Designing a minibinder against a ferric uptake regulation protein

Our target is the ferric uptake regulation protein from unclassified candidate division Zixibacteria.

Target sequence: MHKTLGTFAKYLKAQKLKFTKERGAVLQEMFLHRGHLEAEDLLYSLRRKKKGASRATVYRTLELLMDSGIVRKVDLGHGHSHYELVLDHPHHEHMVCVNCGKVLEFSDKKIEMALKRLCKKSRFEHTSHHFQVFGYCDKCRRTKTQEE

Starting binder sequence: RKRYTKEEIERKFEKMIKLFDEVYKKSKDRELLEELYSAIIFIMANLELGIFDDEDDDEEDEEEFQETFEMALDLLEELQNQ

The predicted pose of the binder on its target:
Amino acid sequence: MHKTLGTFAKYLKAQKLKFTKERGAVLQEMFLHRGHLEAEDLLYSLRRKKKGASRATVYRTLELLMDSGIVRKVDLGHGHSHYELVLDHPHHEHMVCVNCGKVLEFSDKKIEMALKRLCKKSRFEHTSHHFQVFGYCDKCRRTKTQEE
Amino acid sequence: RKRYTKEEIERKFEKMIKLFDEVYKKSKDRELLEELYSAIIFIMANLELGIFDDEDDDEEDEEEFQETFEMALDLLEELQNQ
Repeated sequence: MHKTLGTFAKYLKAQKLKFTKERGAVLQEMFLHRGHLEAEDLLYSLRRKKKGASRATVYRTLELLMDSGIVRKVDLGHGHSHYELVLDHPHHEHMVCVNCGKVLEFSDKKIEMALKRLCKKSRFEHTSHHFQVFGYCDKCRRTKTQEE
Repeated sequence: RKRYTKEEIERKFEKMIKLFDEVYKKSKDRELLEELYSAIIFIMANLELGIFDDEDDDEEDEEEFQETFEMALDLLEELQNQ
């Protein structure tokens, strides 16, 4: 939390923008929901809690959070963008069931080291990464086998 | 209304964060916990921005900070007394 807030605050200062309570409310929801969120789910949650954030404020704040590098946009293959915190989560790679949409999150130190090695070998300075594995969860795998 | 110095705020805020972890585990008052968390986020971010570092800062911004800080202390006390 503290490091993420410091990064965002420094970015806002460089842009001559203020850390408002409305922007804080958006960020708070992301801290409380330790996964990936659609912007509309975030707006709904803030409205239910009567935090006063408009649709424009939510999307603008998400833009600022992405530009500062503390939030990333994740495409889970369903047409709606998802957002997650970068610094407060371990690297989260995703296994996505193409049948039911179940998402299994994972991280693996060997994969992380391989990515670092490949980037260094290519003289590529990486800032972030994510990848997705598409397939069938255990339930859907068993159902698929029976039908076929 | 009491106005806190930078040193008082830094000392009290450090204690507030430690106590927040304790009340978060014990309290069932989710609304009050989330209000305190919101205040903590606001306070921490504005301390990082250096609200006390520039003499030319907007007086209204510092007043909002002071009010939010006082509210956070009150919320913490209320949660501790539950």

All the structures and binding effects we discuss are computed predictions rather than laboratory measurements.

We begin with E34Y/E64V. Binder E34 makes a backbone hydrogen bond to target Q28 and a salt bridge with target K49, while binder E64 rests against target K21. Once these substitutions are made, the binder is predicted to grip far more loosely than our baseline, the starting design. No reliable bound arrangement emerges. Losing acidic groups near two lysines may be responsible.

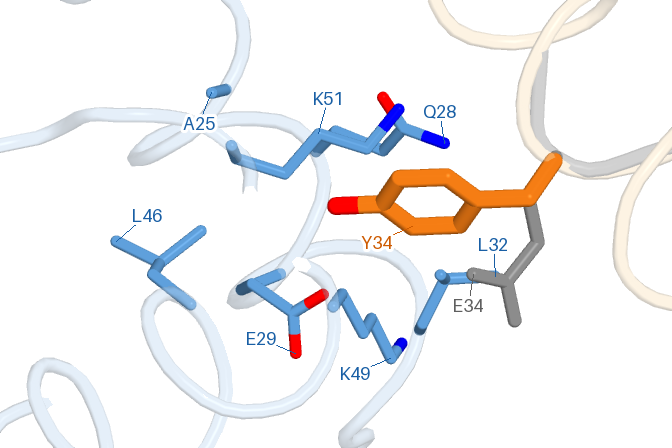
E34Y overlaid on the baseline pose near target Q28, L32 and K49, with the old side chain gray, the new one orange and target residues blue. These views use one predicted model apiece and draw its polar contacts as dashes; a bond that most other predictions lack is treated as absent in the text.

Next, E34K/Y37L changes that same glutamate and binder Y37, which touches target M1, Q28, F31 and L32. Predicted affinity falls sharply from the baseline, and the binder's placement becomes uncertain. A lysine facing target K49 could be repelled, though we cannot separate the two substitutions.

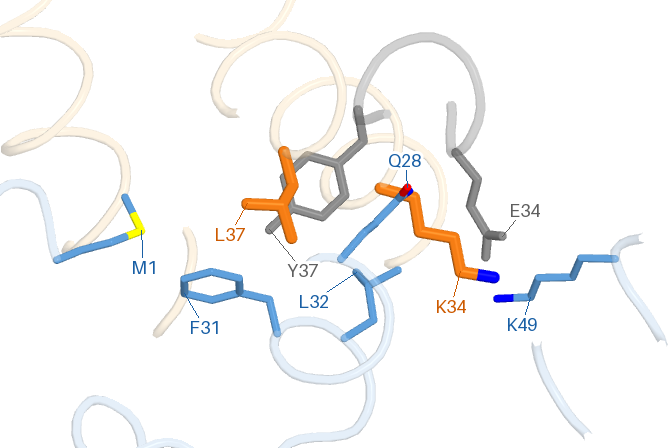
E34K/Y37L beside target M1, Q28, F31, L32 and K49.

Now take M44L/E48R. Binder M44 lies against target H2 and L5, and binder E48 hydrogen-bonds to H2 and touches target G6. The modelled complex is likely looser than with the baseline. Leucine keeps methionine's partners, while arginine retains only G6, so the lost hydrogen bond or reversed charge may matter.

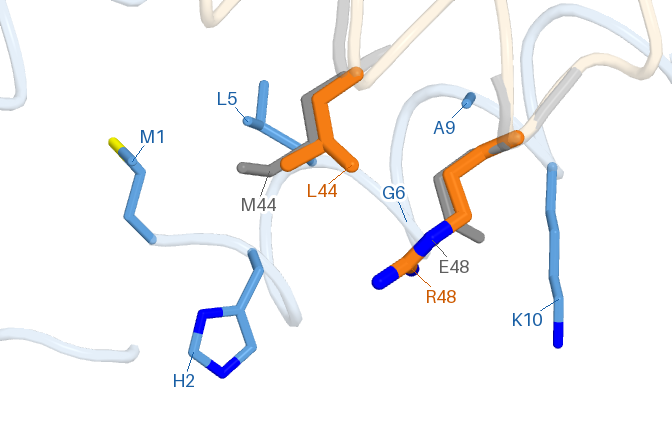
M44L/E48R beside target H2, L5 and G6.

In S38D/F42I, we replace binder S38, which grazes target Q28 and K51, and binder F42, which leans on target T20 and K21. We expect a much weaker grip than the baseline's. Without a dependable pose, we can only suggest that isoleucine fits poorly where the flat ring sat, or that aspartate is unwelcome nearby.

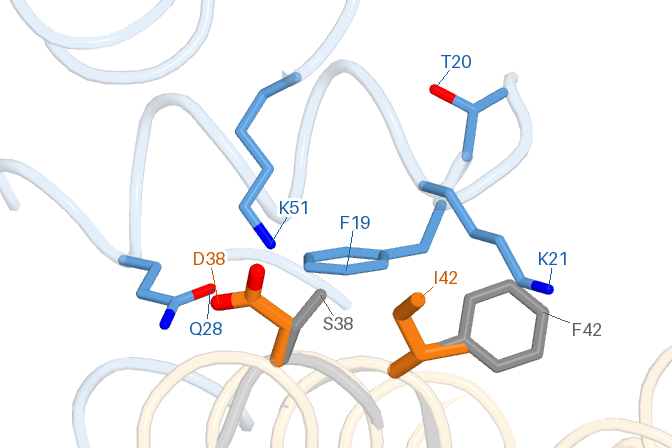
S38D/F42I overlaid on the baseline pose near target T20, K21, Q28 and K51.

E34D/A45E shortens the binder's salt-bridge partner for target K49 and replaces binder A45, which touches target F19. Computed affinity drops far below the baseline, with no convincing bound structure. A charge beside the aromatic ring could be costly, as could aspartate's shorter reach.

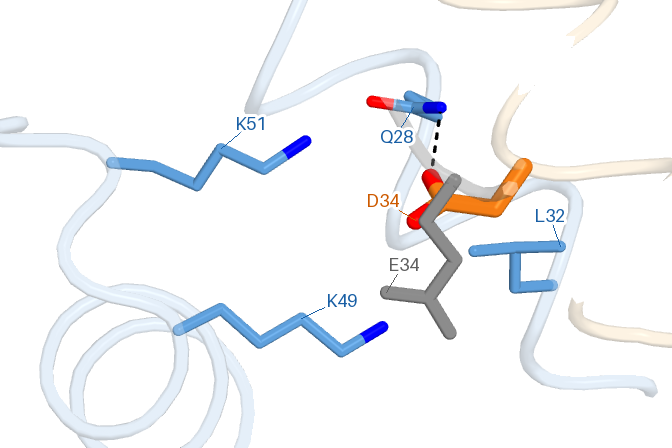
E34D beside target Q28, L32 and K49.

With E48Q/E64S, we revisit the binder glutamates that meet target H2 and G6, and target K21, respectively. This complex is predicted to be looser than the baseline's. Glutamine hydrogen-bonds to the backbone of H2 and G6, but serine loses hold of K21. That loss, or the reduced negative charge, may outweigh the new bonds.

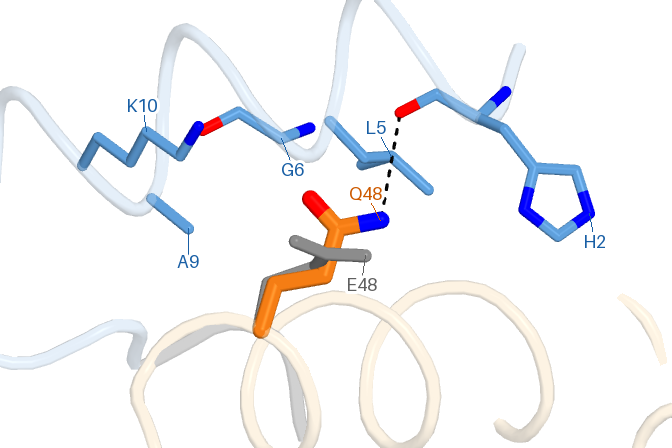
E48Q beside target H2 and G6.

Consider I41W/F42V. Binder I41 nestles against target F19, Q28 and F31, and its neighbour F42 against target T20 and K21. With both replaced, the binder is expected to hold far more loosely than the baseline, and it cannot be placed reliably. Tryptophan may be too bulky, or valine too small to replace the ring.

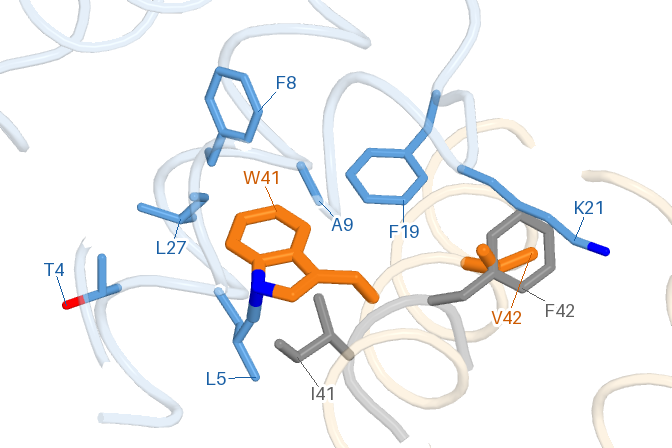
I41W/F42V among target L5, F8, F19 and K21.

M44F/D58Y changes the binder methionine lying on target H2 and L5, and binder loop residue D58, which brushes target K18. Predicted affinity is roughly maintained, so the starting design remains our baseline. Phenylalanine keeps the same partners, tyrosine finds no lasting contact, and binder L49 picks up target L12. Position 44 seems able to accommodate a larger hydrophobic group.

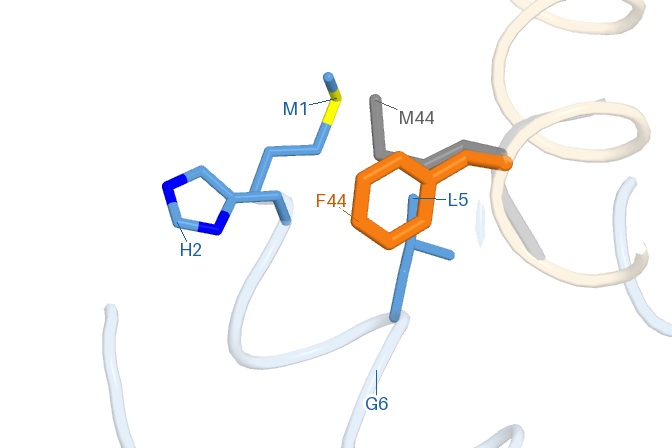
M44F beside target H2 and L5.

Our next step is Y37Q, replacing the binder tyrosine that spans target M1, Q28, F31 and L32. The modelled complex is likely tighter than with the baseline, and we carry Y37Q forward. Glutamine still touches M1 and now hydrogen-bonds to Q28. Binder I41 also gains M1, while binder L49 gains target L12 but loses its backbone hydrogen bond to target K13. A slim polar partner for Q28 apparently suits this spot better than a broad ring.

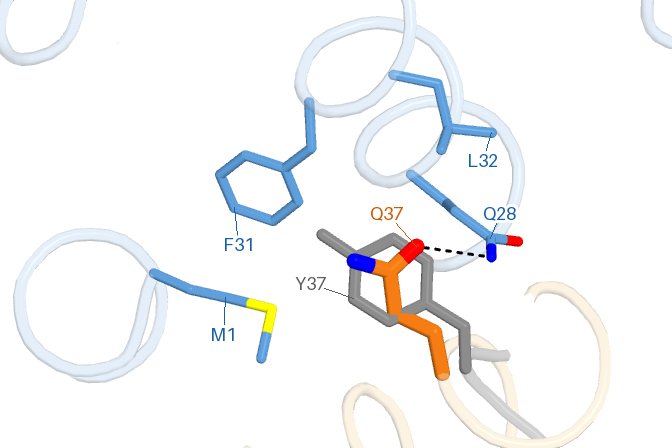
Y37Q beside target M1, Q28, F31 and L32.

On this baseline we try S38G/L49Q. Binder S38 skims target Q28 and K51, and binder L49 contacts target A9, L12, K13 and F19. The binder is predicted to grip more tightly, so both substitutions join the baseline. Glutamine hydrogen-bonds to the target backbone at A9, L17 and F19, rests against A9 and K13, and restores the backbone bond to K13. Glycine hardly meets Q28, and binder A45 gains target L5. An amide can satisfy exposed backbone groups as leucine cannot, which plausibly explains the gain, although glycine may contribute.

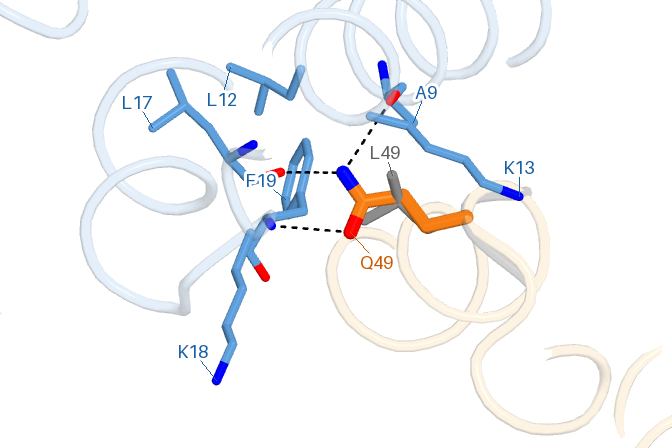
L49Q among target A9, K13, L17 and F19.

G38P/Q49T replaces that glycine near target Q28 and the glutamine bonded to the target backbone. Relative to the baseline, computed affinity decreases steeply, and no trustworthy pose remains. Proline may distort the binder's second helix, and threonine is probably too short to reproduce glutamine's bonds.

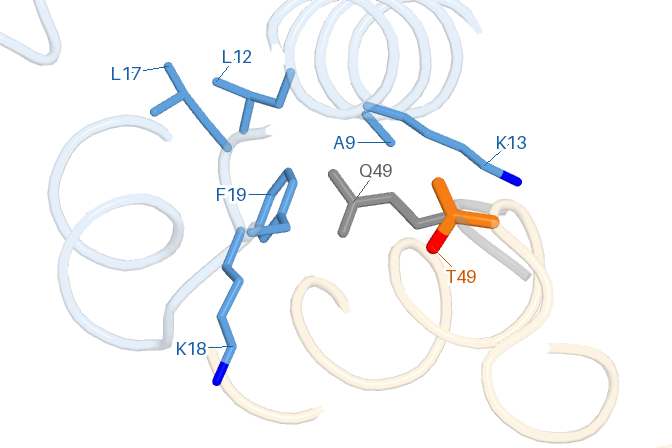
Q49T among target A9, K13, L17 and F19.

Now we try I41N, where the binder isoleucine touches target L5, F19, Q28 and F31. The predicted complex is about as tight as the baseline's, and we keep isoleucine. Asparagine retains only L5. Binder Q37 trades its hydrogen bond to Q28 for simple contact, binder G38 gains a backbone bond to Q28, and binder E48 loses contact with target G6. These shifts do not readily explain why shedding so much packing is tolerated.

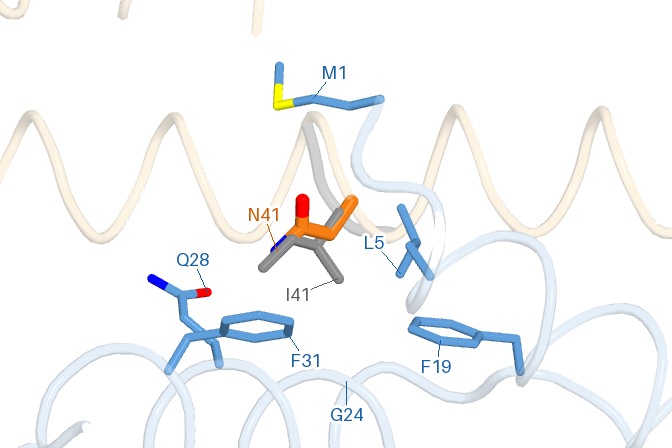
I41N among target L5, F19, Q28 and F31.

In E34P/G50A, the binder glutamate being replaced engages target Q28, L32 and K49, while binder G50 sits in a loop without steady target contact. We expect a far looser grip than the baseline's. The bound arrangement is unresolved, but proline removes the salt-bridging group and may strain the helix, and alanine could restrict the loop.

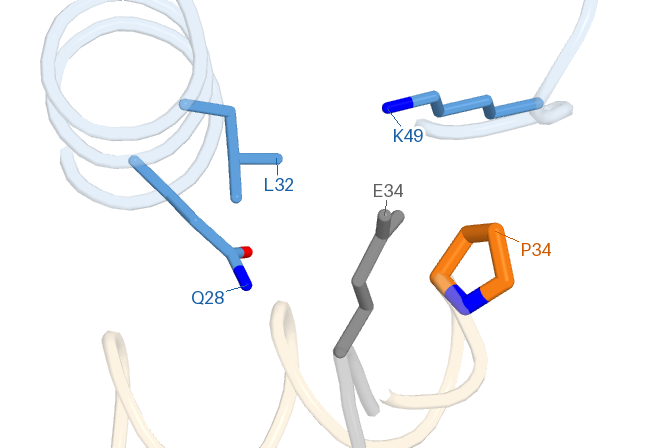
E34P overlaid on the baseline pose near target Q28, L32 and K49.

A45V enlarges the binder alanine facing target L5 and F19. Predicted affinity decreases from the baseline. Valine adds contact with target A9, but binder Q49 loses its hydrogen bond to the A9 backbone and its packing against target K13. The extra bulk seems to disturb the neighbouring glutamine.

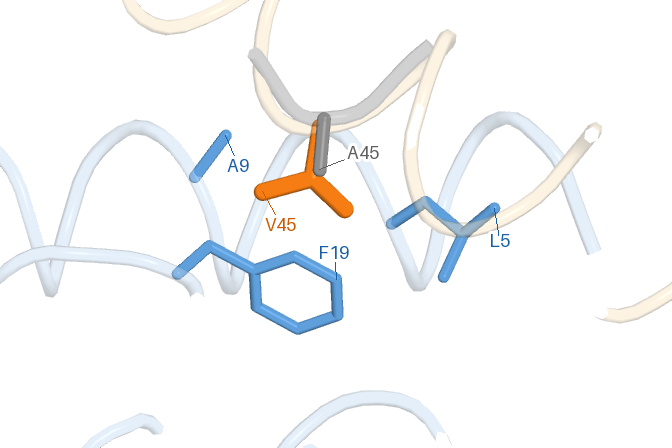
A45V beside target L5, A9 and F19.

I17F/I41V changes binder I17, in the first helix with no regular target contact, and binder I41, against target L5, F19, Q28 and F31. The modelled complex is likely looser than with the baseline. Phenylalanine stays off the target, and valine keeps only L5 and F19. Remember that asparagine loses more without a penalty, so contacts alone do not explain this. I17F might instead disturb the binder's own fold.

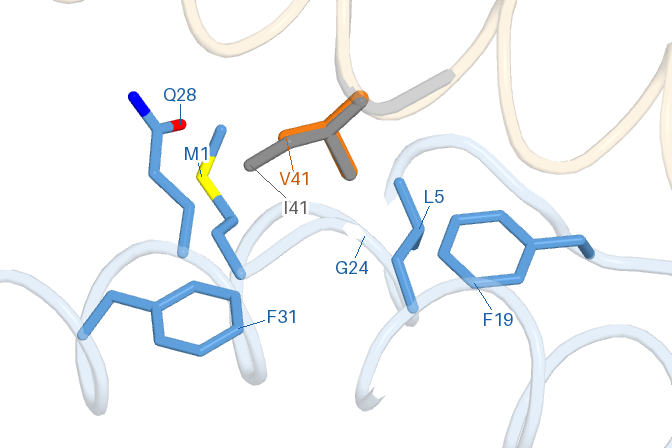
I41V among target L5, F19, Q28 and F31.

A45G/D57A trims the binder alanine against target L5 and F19 and replaces binder D57, a loop residue with no stable target partner. The binder is predicted to hold more tightly than the baseline, and we keep both substitutions. Glycine only brushes target A9 and F19, the new alanine makes no steady contact, and binder I41 gains target G24. Removing the methyl group may let the helix settle closer, though D57A could also contribute.

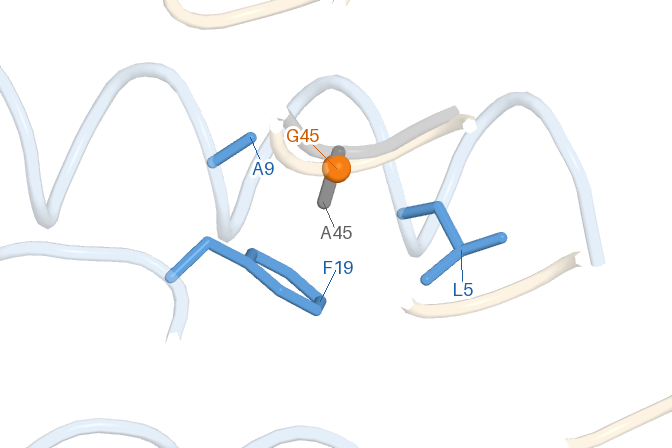
A45G beside target L5, A9 and F19.

Our best design overall therefore carries Y37Q/S38G/A45G/L49Q/D57A. It has a confidently modelled interface and is predicted to bind far more tightly than the start.

Final binder sequence: RKRYTKEEIERKFEKMIKLFDEVYKKSKDRELLEELQGAIIFIMGNLEQGIFDDEDADEEDEEEFQETFEMALDLLEELQNQ

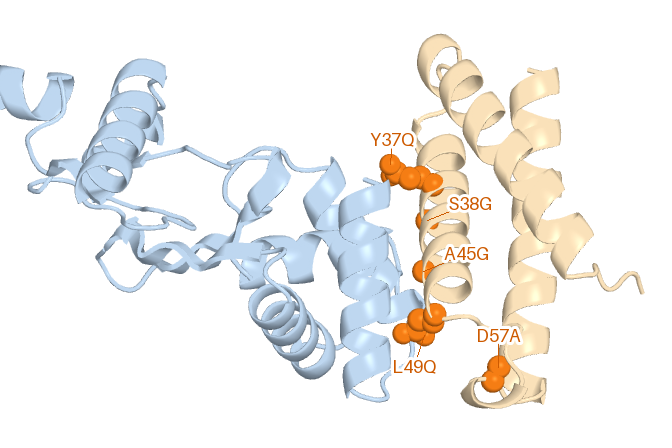
The whole final complex, with the target pale blue, the binder pale orange and side chains that differ from the start as orange spheres.

So what does this target want? The predictions favor an interface carried by the binder's second helix, with glutamine at 37 bonding to target Q28 and glutamine at 49 bonding to the target backbone at A9, L17 and F19, supported by binder N46. Between them, they favor very small residues at 38 and 45, although each glycine arrives with another substitution. Binder I41, F42 and M44 supply hydrophobic packing, with some latitude for asparagine at 41 and phenylalanine at 44. They also favor keeping binder E48 near target G6, and binder E34, D61 and E64 facing target K49, K18 and K21, respectively, with binder T68 hydrogen-bonding to K21.

The most direct warning is against extra bulk at binder position 45. On the evidence of paired substitutions, the predictions also discourage proline in this helix, tryptophan at 41, threonine at 49, replacing glutamate at 34, 48 or 64, and trading the ring at 42 for a branched side chain.